# Fitting a minibinder to an L,D-transpeptidase domain

Aromatic rings and charged groups lie close together at this site on an L,D-transpeptidase catalytic domain. A binder has to cover the rings, which favor nonpolar company, without cutting the charges off from water or a polar partner. Here a 65-residue helical minibinder was altered step by step, and each variant was compared with the template, meaning the best design up to that point. All structures and outcomes were computed, and none was measured in a laboratory.

Target sequence: MTKYVNDNKIKSPTSFLLTTDLKAKQTYVFEDNKGTWKELYRWPSTIGAPVTPTITGTFHISGRKPSFGTDRYQVKHATRIKDGYYYHSVLYDPSGVRIIDDRLGEALSHGCIRLAPEHAKWIYDNILDGTTVLIH

Starting binder: GRQERRDRREARRLARELERMFRRLGDRFPDLHLFFANVLDDPEISAREKKRLFREVREALRHHA

Backbone model:
């Protein structure tokens, strides 16, 4: 991924670039280092099931929600990629206290990108709106 | 306009169908349920786009049912 984003000179209007590799089921955080993208993190991710694939292309972060859910589950630290597609945490109970589904590195969702709690929170806290997201 | 009203009506019909399907299926498809609920409540998503996304959720549930 690092070679790809630098060889293709992927641009981001902020100091960060997010990528998600759908084959590897990994989300990368790159930080600008003097005009070169340096890999800061690499995280296992749950992505869309084959019949509900995660969207591909280049997007820009556009808002966030502390949580969203139903009467049966919620997810936390949701950061919007586009429309209904978000990076967010593993699944919690309706109160947001107990984790009920922490499966990562699988193709299980409707196309949102599920991350470990601390990883979803990191994006939520540190990634500014407008940051480029590349989903390949 | 007239097309927007049709799209809102169709989106509402699909939403009711999906609510019934999720009640029947229980906790089997939590990510699809979360996606559906979040799209349903999002005022920034147009009725046309909600209709499209709800059809995708329904298709996914039919493949797993």
């Amino acid at each position: 991924m690092t070679k790809y984003v630098n060889d293709n000179k992927i641009k981001s209007p902020t100091s960060f670039l997010l990528t998600t590799d759908l084959k590897a089921k990994q989300t990368y955080v790159f930080e600008d280092n003097k005009g070169t993208w340096k890999e800061l993190y690499r995280w296992p991710s749950t992505i869309g099931a084959p019949v509900t694939p995660t969207i591909t292309g280049t997007f820009h972060i556009s808002g966030r929600k502390p949580s969203f859910g139903t009467d049966r589950y919620q997810v936390k630290h949701a950061t919007r990629i586009k429309d209904g597609y978000y990076y967010h945490s593993v699944l919690y109970d309706p109160s947001g206290v107990r984790i009920i589904d922490d499966r990562l590195g699988e193709a299980l969702s409707h196309g949102c990108i599920r991350l470990a709690p601390e990883h979803a929170k990191w994006i939520y806290d540190n990634i500014l709106d407008g940051t480029t997201v590349l989903i390949h | 306009g007239r097309q927007e009203r049709r799209d809102r009506r169709e989106a509402r019909r699909l939403a009711r169908e999906l609510e019934r399907m999720f009640r029947r299926l229980g906790d089997r498809f939590p990510d699809l349920h979360l996606f559906f609920a979040n799209v349903l409540d999002d005022p920034e998503i147009s009725a046309r786009e909600k209709k499209r996304l709800f059809r995708e959720v329904r298709e996914a549930l039919r493949h797993h049912a």

In the starting model, the binder's second helix lay against target residues including Phe68, Tyr73, Tyr85, Leu91 and His110. The binder's flanking loops formed salt bridges with target Arg72 and Arg80. Every swap below was made in the binder.

## Step 1: Phe35→Tyr/Asp42→Val

This pair of swaps ranked lower, and the starting design remained the template. Phe35, in the second helix, had packed against target Gly84, Tyr85 and His110, while the loop residue Asp42 had paired with target Arg80. The variant could not be placed reliably on the target. Tyrosine adds a hydroxyl that may be hard to accommodate, and valine cannot form a salt bridge, but their effects were not separated.

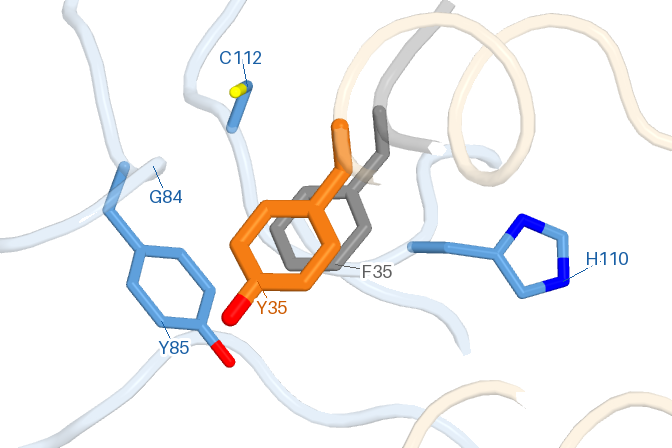
Phe35→Tyr beside target Gly84, Tyr85, His110 and Cys112, with the old side chain in gray, the new one in orange and target residues in blue. Here and below, any dashes link polar atoms that lie close in one sampled model; some don't hold up in repeat predictions, and the text doesn't count them.

## Step 2: Arg6→Ala

The ranking stayed about level, so the swap was not kept. Position 6, in the first helix, had no lasting contact with the target as either arginine or alanine. Its long, charged side chain apparently contributed little to the interface.

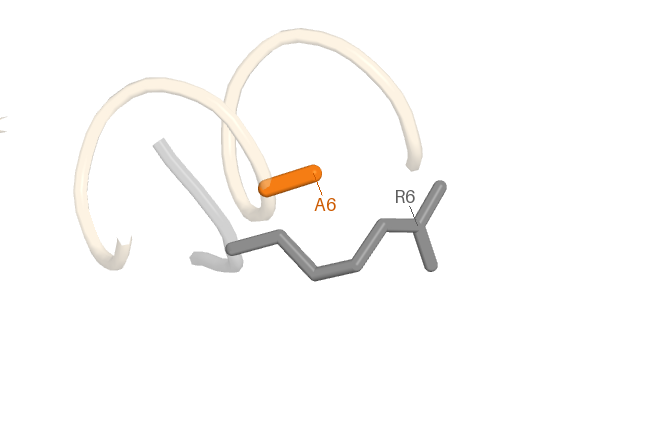
Arg6→Ala, with no target residue near enough to draw.

## Step 3: Lys51→Ala

Alanine ranked about the same as lysine, and the template was unchanged. Neither residue at this third-helix position engaged the target consistently, so removing the positive charge broke no pairing across the interface.

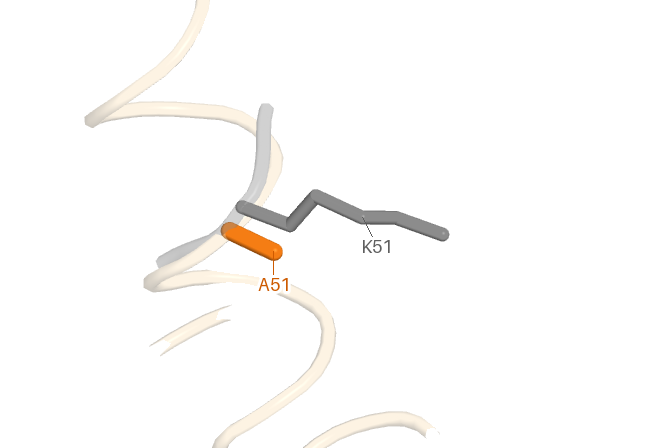
Lys51→Ala, with the target too distant to be shown.

## Step 4: Leu32→Ala/Glu49→Phe

Together these swaps ranked higher and became the new template. Leu32, in the second helix, had packed against target His110. Alanine only grazed that ring, and binder Val57 now settled against it. In the third helix, Glu49 had sat near target Asp83, one negative charge beside another. Phenylalanine removed that charge, though it made no persistent contact in this model. Either a better fit around His110 or relief of repulsion could have helped, and this step alone could not distinguish them.

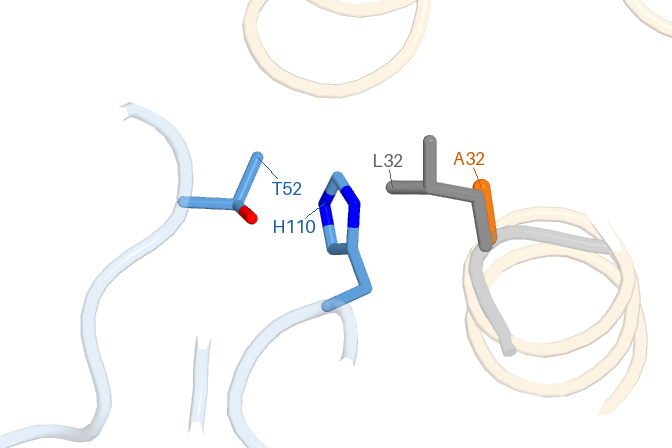
Leu32→Ala near target Thr52 and His110.

## Step 5: Leu34→Phe

With phenylalanine the design ranked much lower and was discarded. Leu34, in the second helix, had nestled among target Phe68, Gly69, Tyr73 and Leu91, and the variant had no dependable binding pose. Both residues are hydrophobic, so the likely problem was shape: a broad, rigid ring may not fit where a branched leucine does.

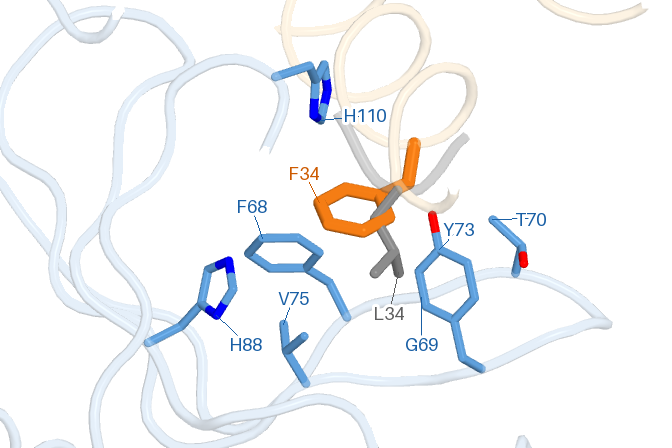
Leu34→Phe among target Phe68, Gly69, Thr70, Tyr73, Val75, His88 and His110.

## Step 6: Asp27→Pro

Proline left the ranking essentially unchanged and was not adopted. Asp27, in the loop before the second helix, had formed a salt bridge with target Arg72, and it both packed against and hydrogen-bonded to target Tyr73. Proline simply rested against Arg72. However, new hydrogen bonds appeared: backbone bonds linked binder Arg23 with Arg72 and binder Gly26 with Tyr73, and binder His33 also bonded to Tyr73. These may have offset the lost aspartate.

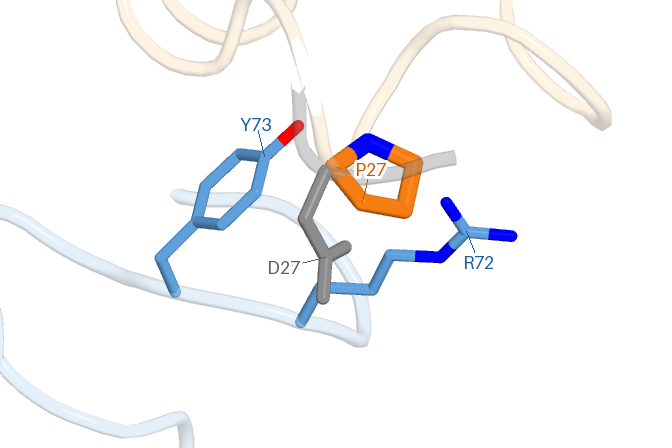
Asp27→Pro beside target Arg72 and Tyr73.

## Step 7: Ala32→Leu

Restoring leucine ranked lower, so Ala32 stayed. The larger side chain again packed against target His110, which alanine had only brushed, yet the extra contact did not pay off. Because Phe49 remained in place, this comparison isolated position 32 and showed that alanine was preferred in this template. A small residue may let the binder sit more comfortably around the histidine.

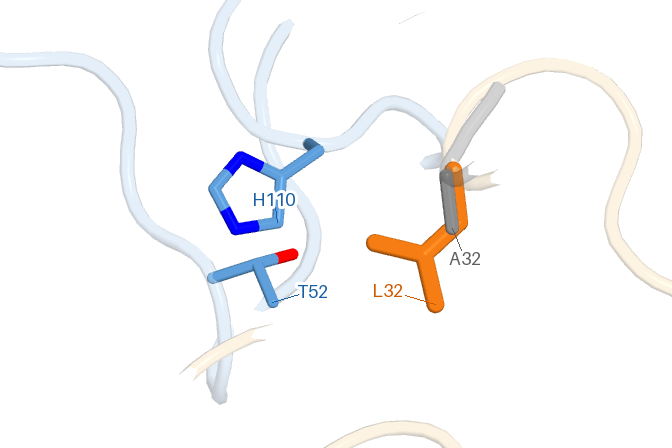
Ala32→Leu near target Thr52 and His110.

## Step 8: His33→Ser/Leu34→Glu

The double swap ranked far below the template and was dropped. In the second helix, His33 had lain against target Thr70 and Tyr73, next to the largely hydrophobic seat of Leu34. No convincing pose emerged for the variant. Burying glutamate near target Phe68 and Leu91 would probably be costly, and serine offers less packing surface than histidine, but neither swap could be blamed alone.

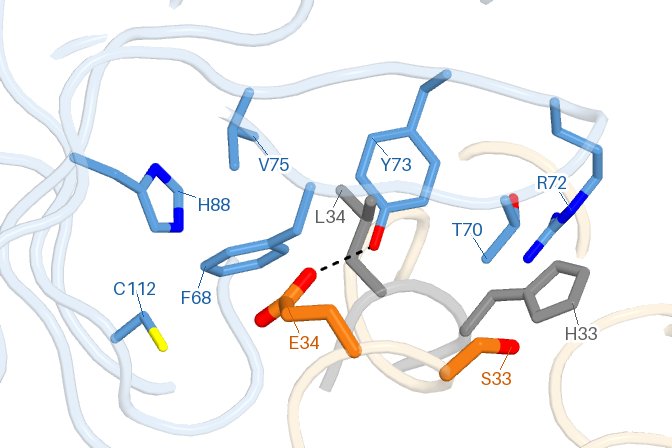
His33→Ser/Leu34→Glu with target Phe68, Thr70, Arg72, Tyr73, Val75, His88 and Cys112.

## Step 9: Asp31→Pro

This swap ranked much lower and was rejected. Asp31, early in the second helix, had packed against target Ser109 and formed a salt bridge with target Arg114, although it also lay near the like-charged target Asp101. With proline, the binder's placement became uncertain. Losing the salt bridge was a plausible cause, and proline's constrained backbone may have added strain.

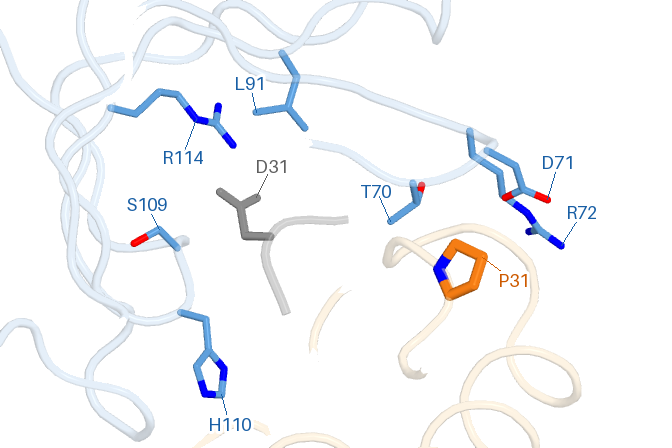
Asp31→Pro, laid onto the earlier design's pose, with target Thr70, Asp71, Arg72, Leu91, Ser109, His110 and Arg114.

## Step 10: Asp27→Tyr

Tyrosine ranked far lower, leaving the template as it was. Aspartate had engaged target Arg72 and Tyr73, whereas the variant gave no trustworthy pose. Loss of the charge seemed an insufficient explanation, since proline had been tolerated here. More likely, the bulky ring crowded the loop or prevented the compensating hydrogen bonds seen with proline.

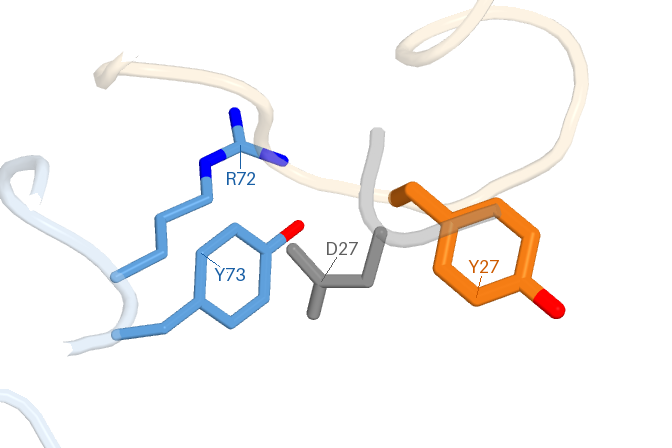
Asp27→Tyr, laid onto the earlier design's pose, beside target Arg72 and Tyr73.

## Step 11: Asn38→Ile

The isoleucine variant ranked well below the template and was set aside. Asn38, in the second helix, had hydrogen-bonded to target Lys65 while packing against target Phe68. After the swap, the binder had no reliable position. Isoleucine's side chain cannot hydrogen-bond and branches close to the backbone, so it may have been a poor match in both polarity and shape.

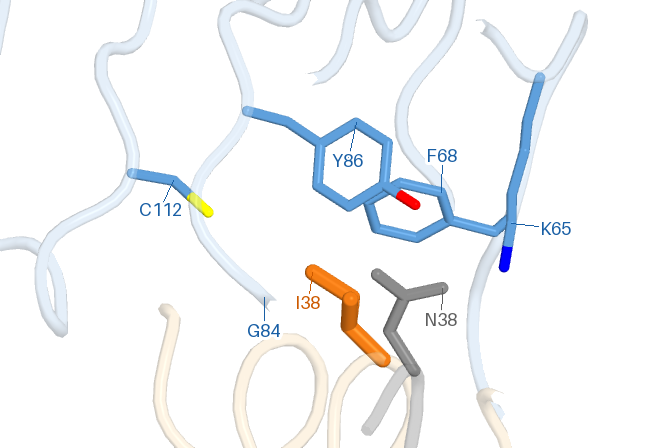
Asn38→Ile among target Lys65, Phe68, Gly84, Tyr86 and Cys112.

## Step 12: Asp31→Leu

The design ranked much lower with leucine, and Asp31 was retained. The aspartate's contacts with target Ser109 and Arg114 gave way to an unresolved pose. Leucine suits a helix well, so the backbone strain suspected for proline was unlikely here. Both swaps removed the carboxylate, suggesting that pairing with Arg114 outweighed any repulsion from target Asp101.

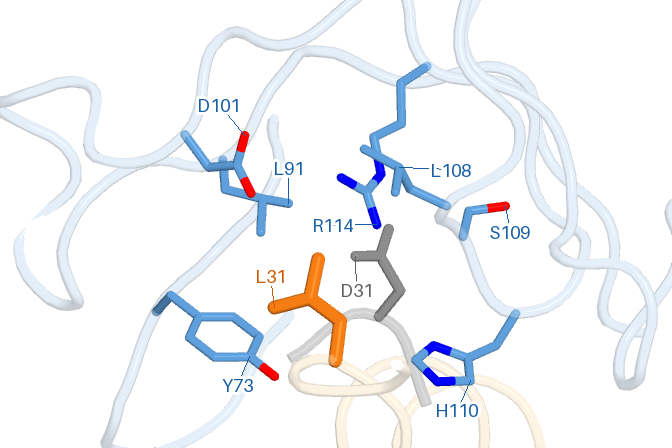
Asp31→Leu with target Tyr73, Leu91, Asp101, Leu108, Ser109, His110 and Arg114.

## Step 13: Ala60→Phe

Phenylalanine ranked higher and was carried into the template. From the third helix, Ala60 had only just reached target Thr52 and His110. The ring spanned the gap to pack against target Val51 and Thr52, and covering their nonpolar surfaces probably explained the gain.

Other contacts shifted too. Binder Gly26 gained a backbone hydrogen bond to target Tyr73, and binder His33 bonded to target Thr70 and packed against Arg72. Binder Val57 lost its contact with His110.

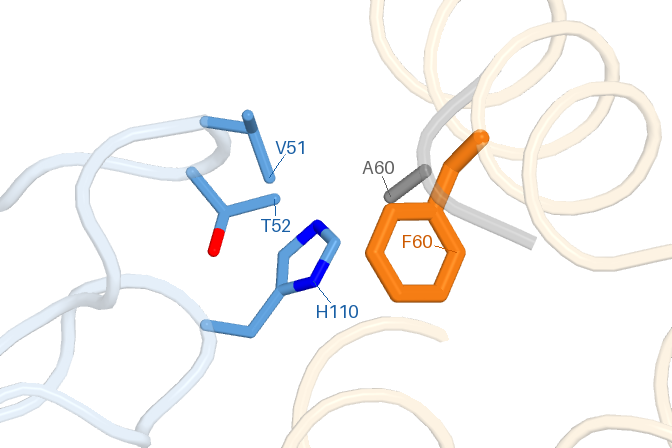
Ala60→Phe beside target Val51, Thr52 and His110.

## Step 14: Asn38→Asp

Aspartate ranked far lower and was not kept. Asparagine had hydrogen-bonded to target Lys65 and leaned on target Phe68, and the variant could not be positioned with confidence. The two side chains are nearly the same size, which pointed to chemistry as the cause. A carboxylate might attract the lysine, but it is harder to strip of water than a neutral amide.

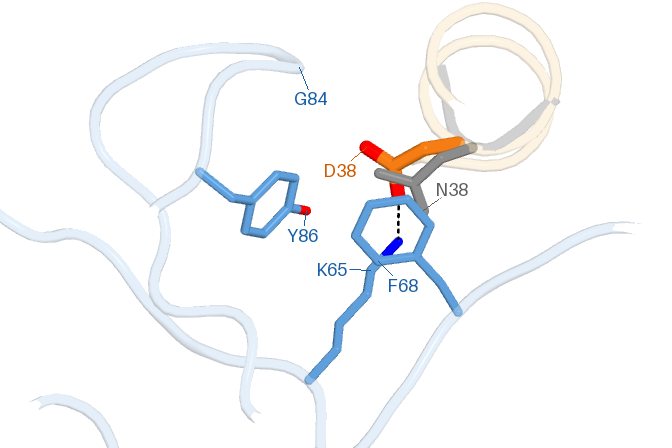
Asn38→Asp among target Lys65, Phe68, Gly84 and Tyr86.

## Step 15: Phe49→Val

The valine variant ranked higher and took over as the template, keeping Ala32 and Phe60. By this stage, Phe49 had come to pack against target Asp83 and Tyr85, whereas valine touched only Asp83. Elsewhere, binder Val57 and Phe60 gained packing against target His110, as did binder Asp27 against target Tyr73. Binder Gly26 lost its backbone hydrogen bonds to Arg72 and Tyr73, and His33 lost its bond to Thr70.

The smaller side chain may have let the third helix seat better, though such mixed changes did not establish a cause.

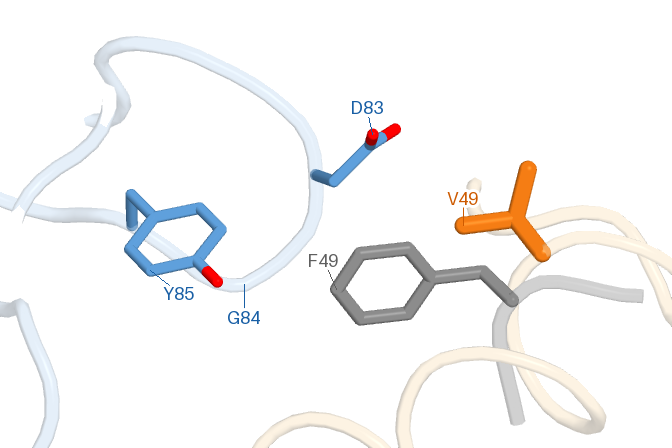
Phe49→Val near target Asp83, Gly84 and Tyr85.

## Step 16: Asn38→Asp

On the updated template, this swap again ranked much lower, so Asn38 stayed. This time the contacts could be read. Aspartate turned the hydrogen bond with target Lys65 into a salt bridge, kept the packing against Phe68 and added a hydrogen bond to target Tyr86. Binder Leu53 also met target Tyr85.

These apparently favorable contacts did not explain the drop. One possibility is that partly burying a charge cost more than the new bonds returned.

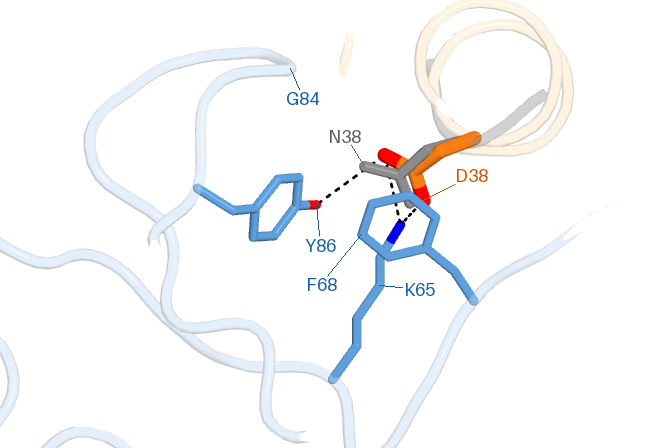
Asn38→Asp in the updated template, with target Lys65, Phe68, Gly84 and Tyr86.

## Step 17: Leu34→Gly

Glycine ranked far lower and was discarded. It removed the side chain that had packed against target Phe68, Gly69, Tyr73 and Leu91, and no well-defined pose remained. It probably left a cavity and may also have loosened the helix. Together with the phenylalanine result, this suggested a space closely matched to leucine.

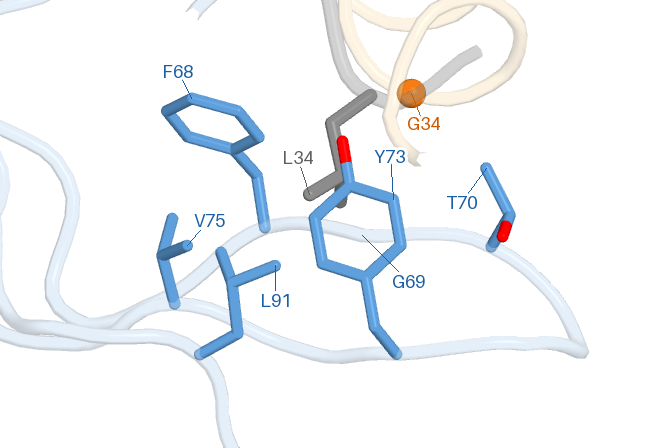
Leu34→Gly among target Phe68, Gly69, Thr70, Tyr73, Val75 and Leu91.

## What this target wants from a binder

The best design was the one from step 15, carrying Leu32→Ala/Glu49→Val/Ala60→Phe. It ranked far higher than the starting binder, and its interface was predicted with confidence.

Final binder: GRQERRDRREARRLARELERMFRRLGDRFPDAHLFFANVLDDPEISARVKKRLFREVREFLRHHA

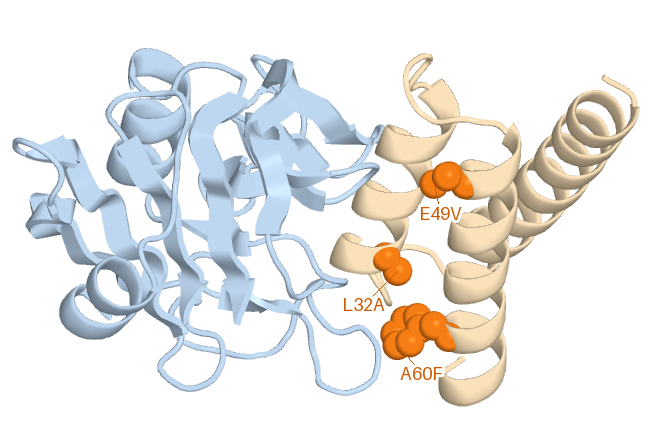
The whole final complex, with the target in pale blue, the binder in pale orange and the side chains that differ from the start as orange spheres.

The predictions favored an interface built on the binder's second helix. They called for leucine at 34 against target Phe68, Tyr73 and Leu91, a carboxylate at 31 for target Arg114, and a neutral amide at 38 for target Lys65. At 32, beside target His110, alanine was preferred to leucine. Pro30, His33 and Phe35 supplied further packing, though none was tested alone.

In the third helix, the predictions favored an aromatic ring at 60, reaching target Val51, Thr52 and His110, and a compact, uncharged residue at 49, beside target Asp83. Salt bridges completed the modelled interface, joining binder Asp27 to target Arg72, Asp42 to Lys65 and Arg80, Glu44 to Arg80, and Arg52 to Asp83. Of these, the one from Asp27 appeared replaceable, given the result with proline.

The changes to avoid, by these predictions, were enlarging or emptying position 34, removing the charge at 31, placing a bulky ring at 27, and making 38 either hydrophobic or negatively charged.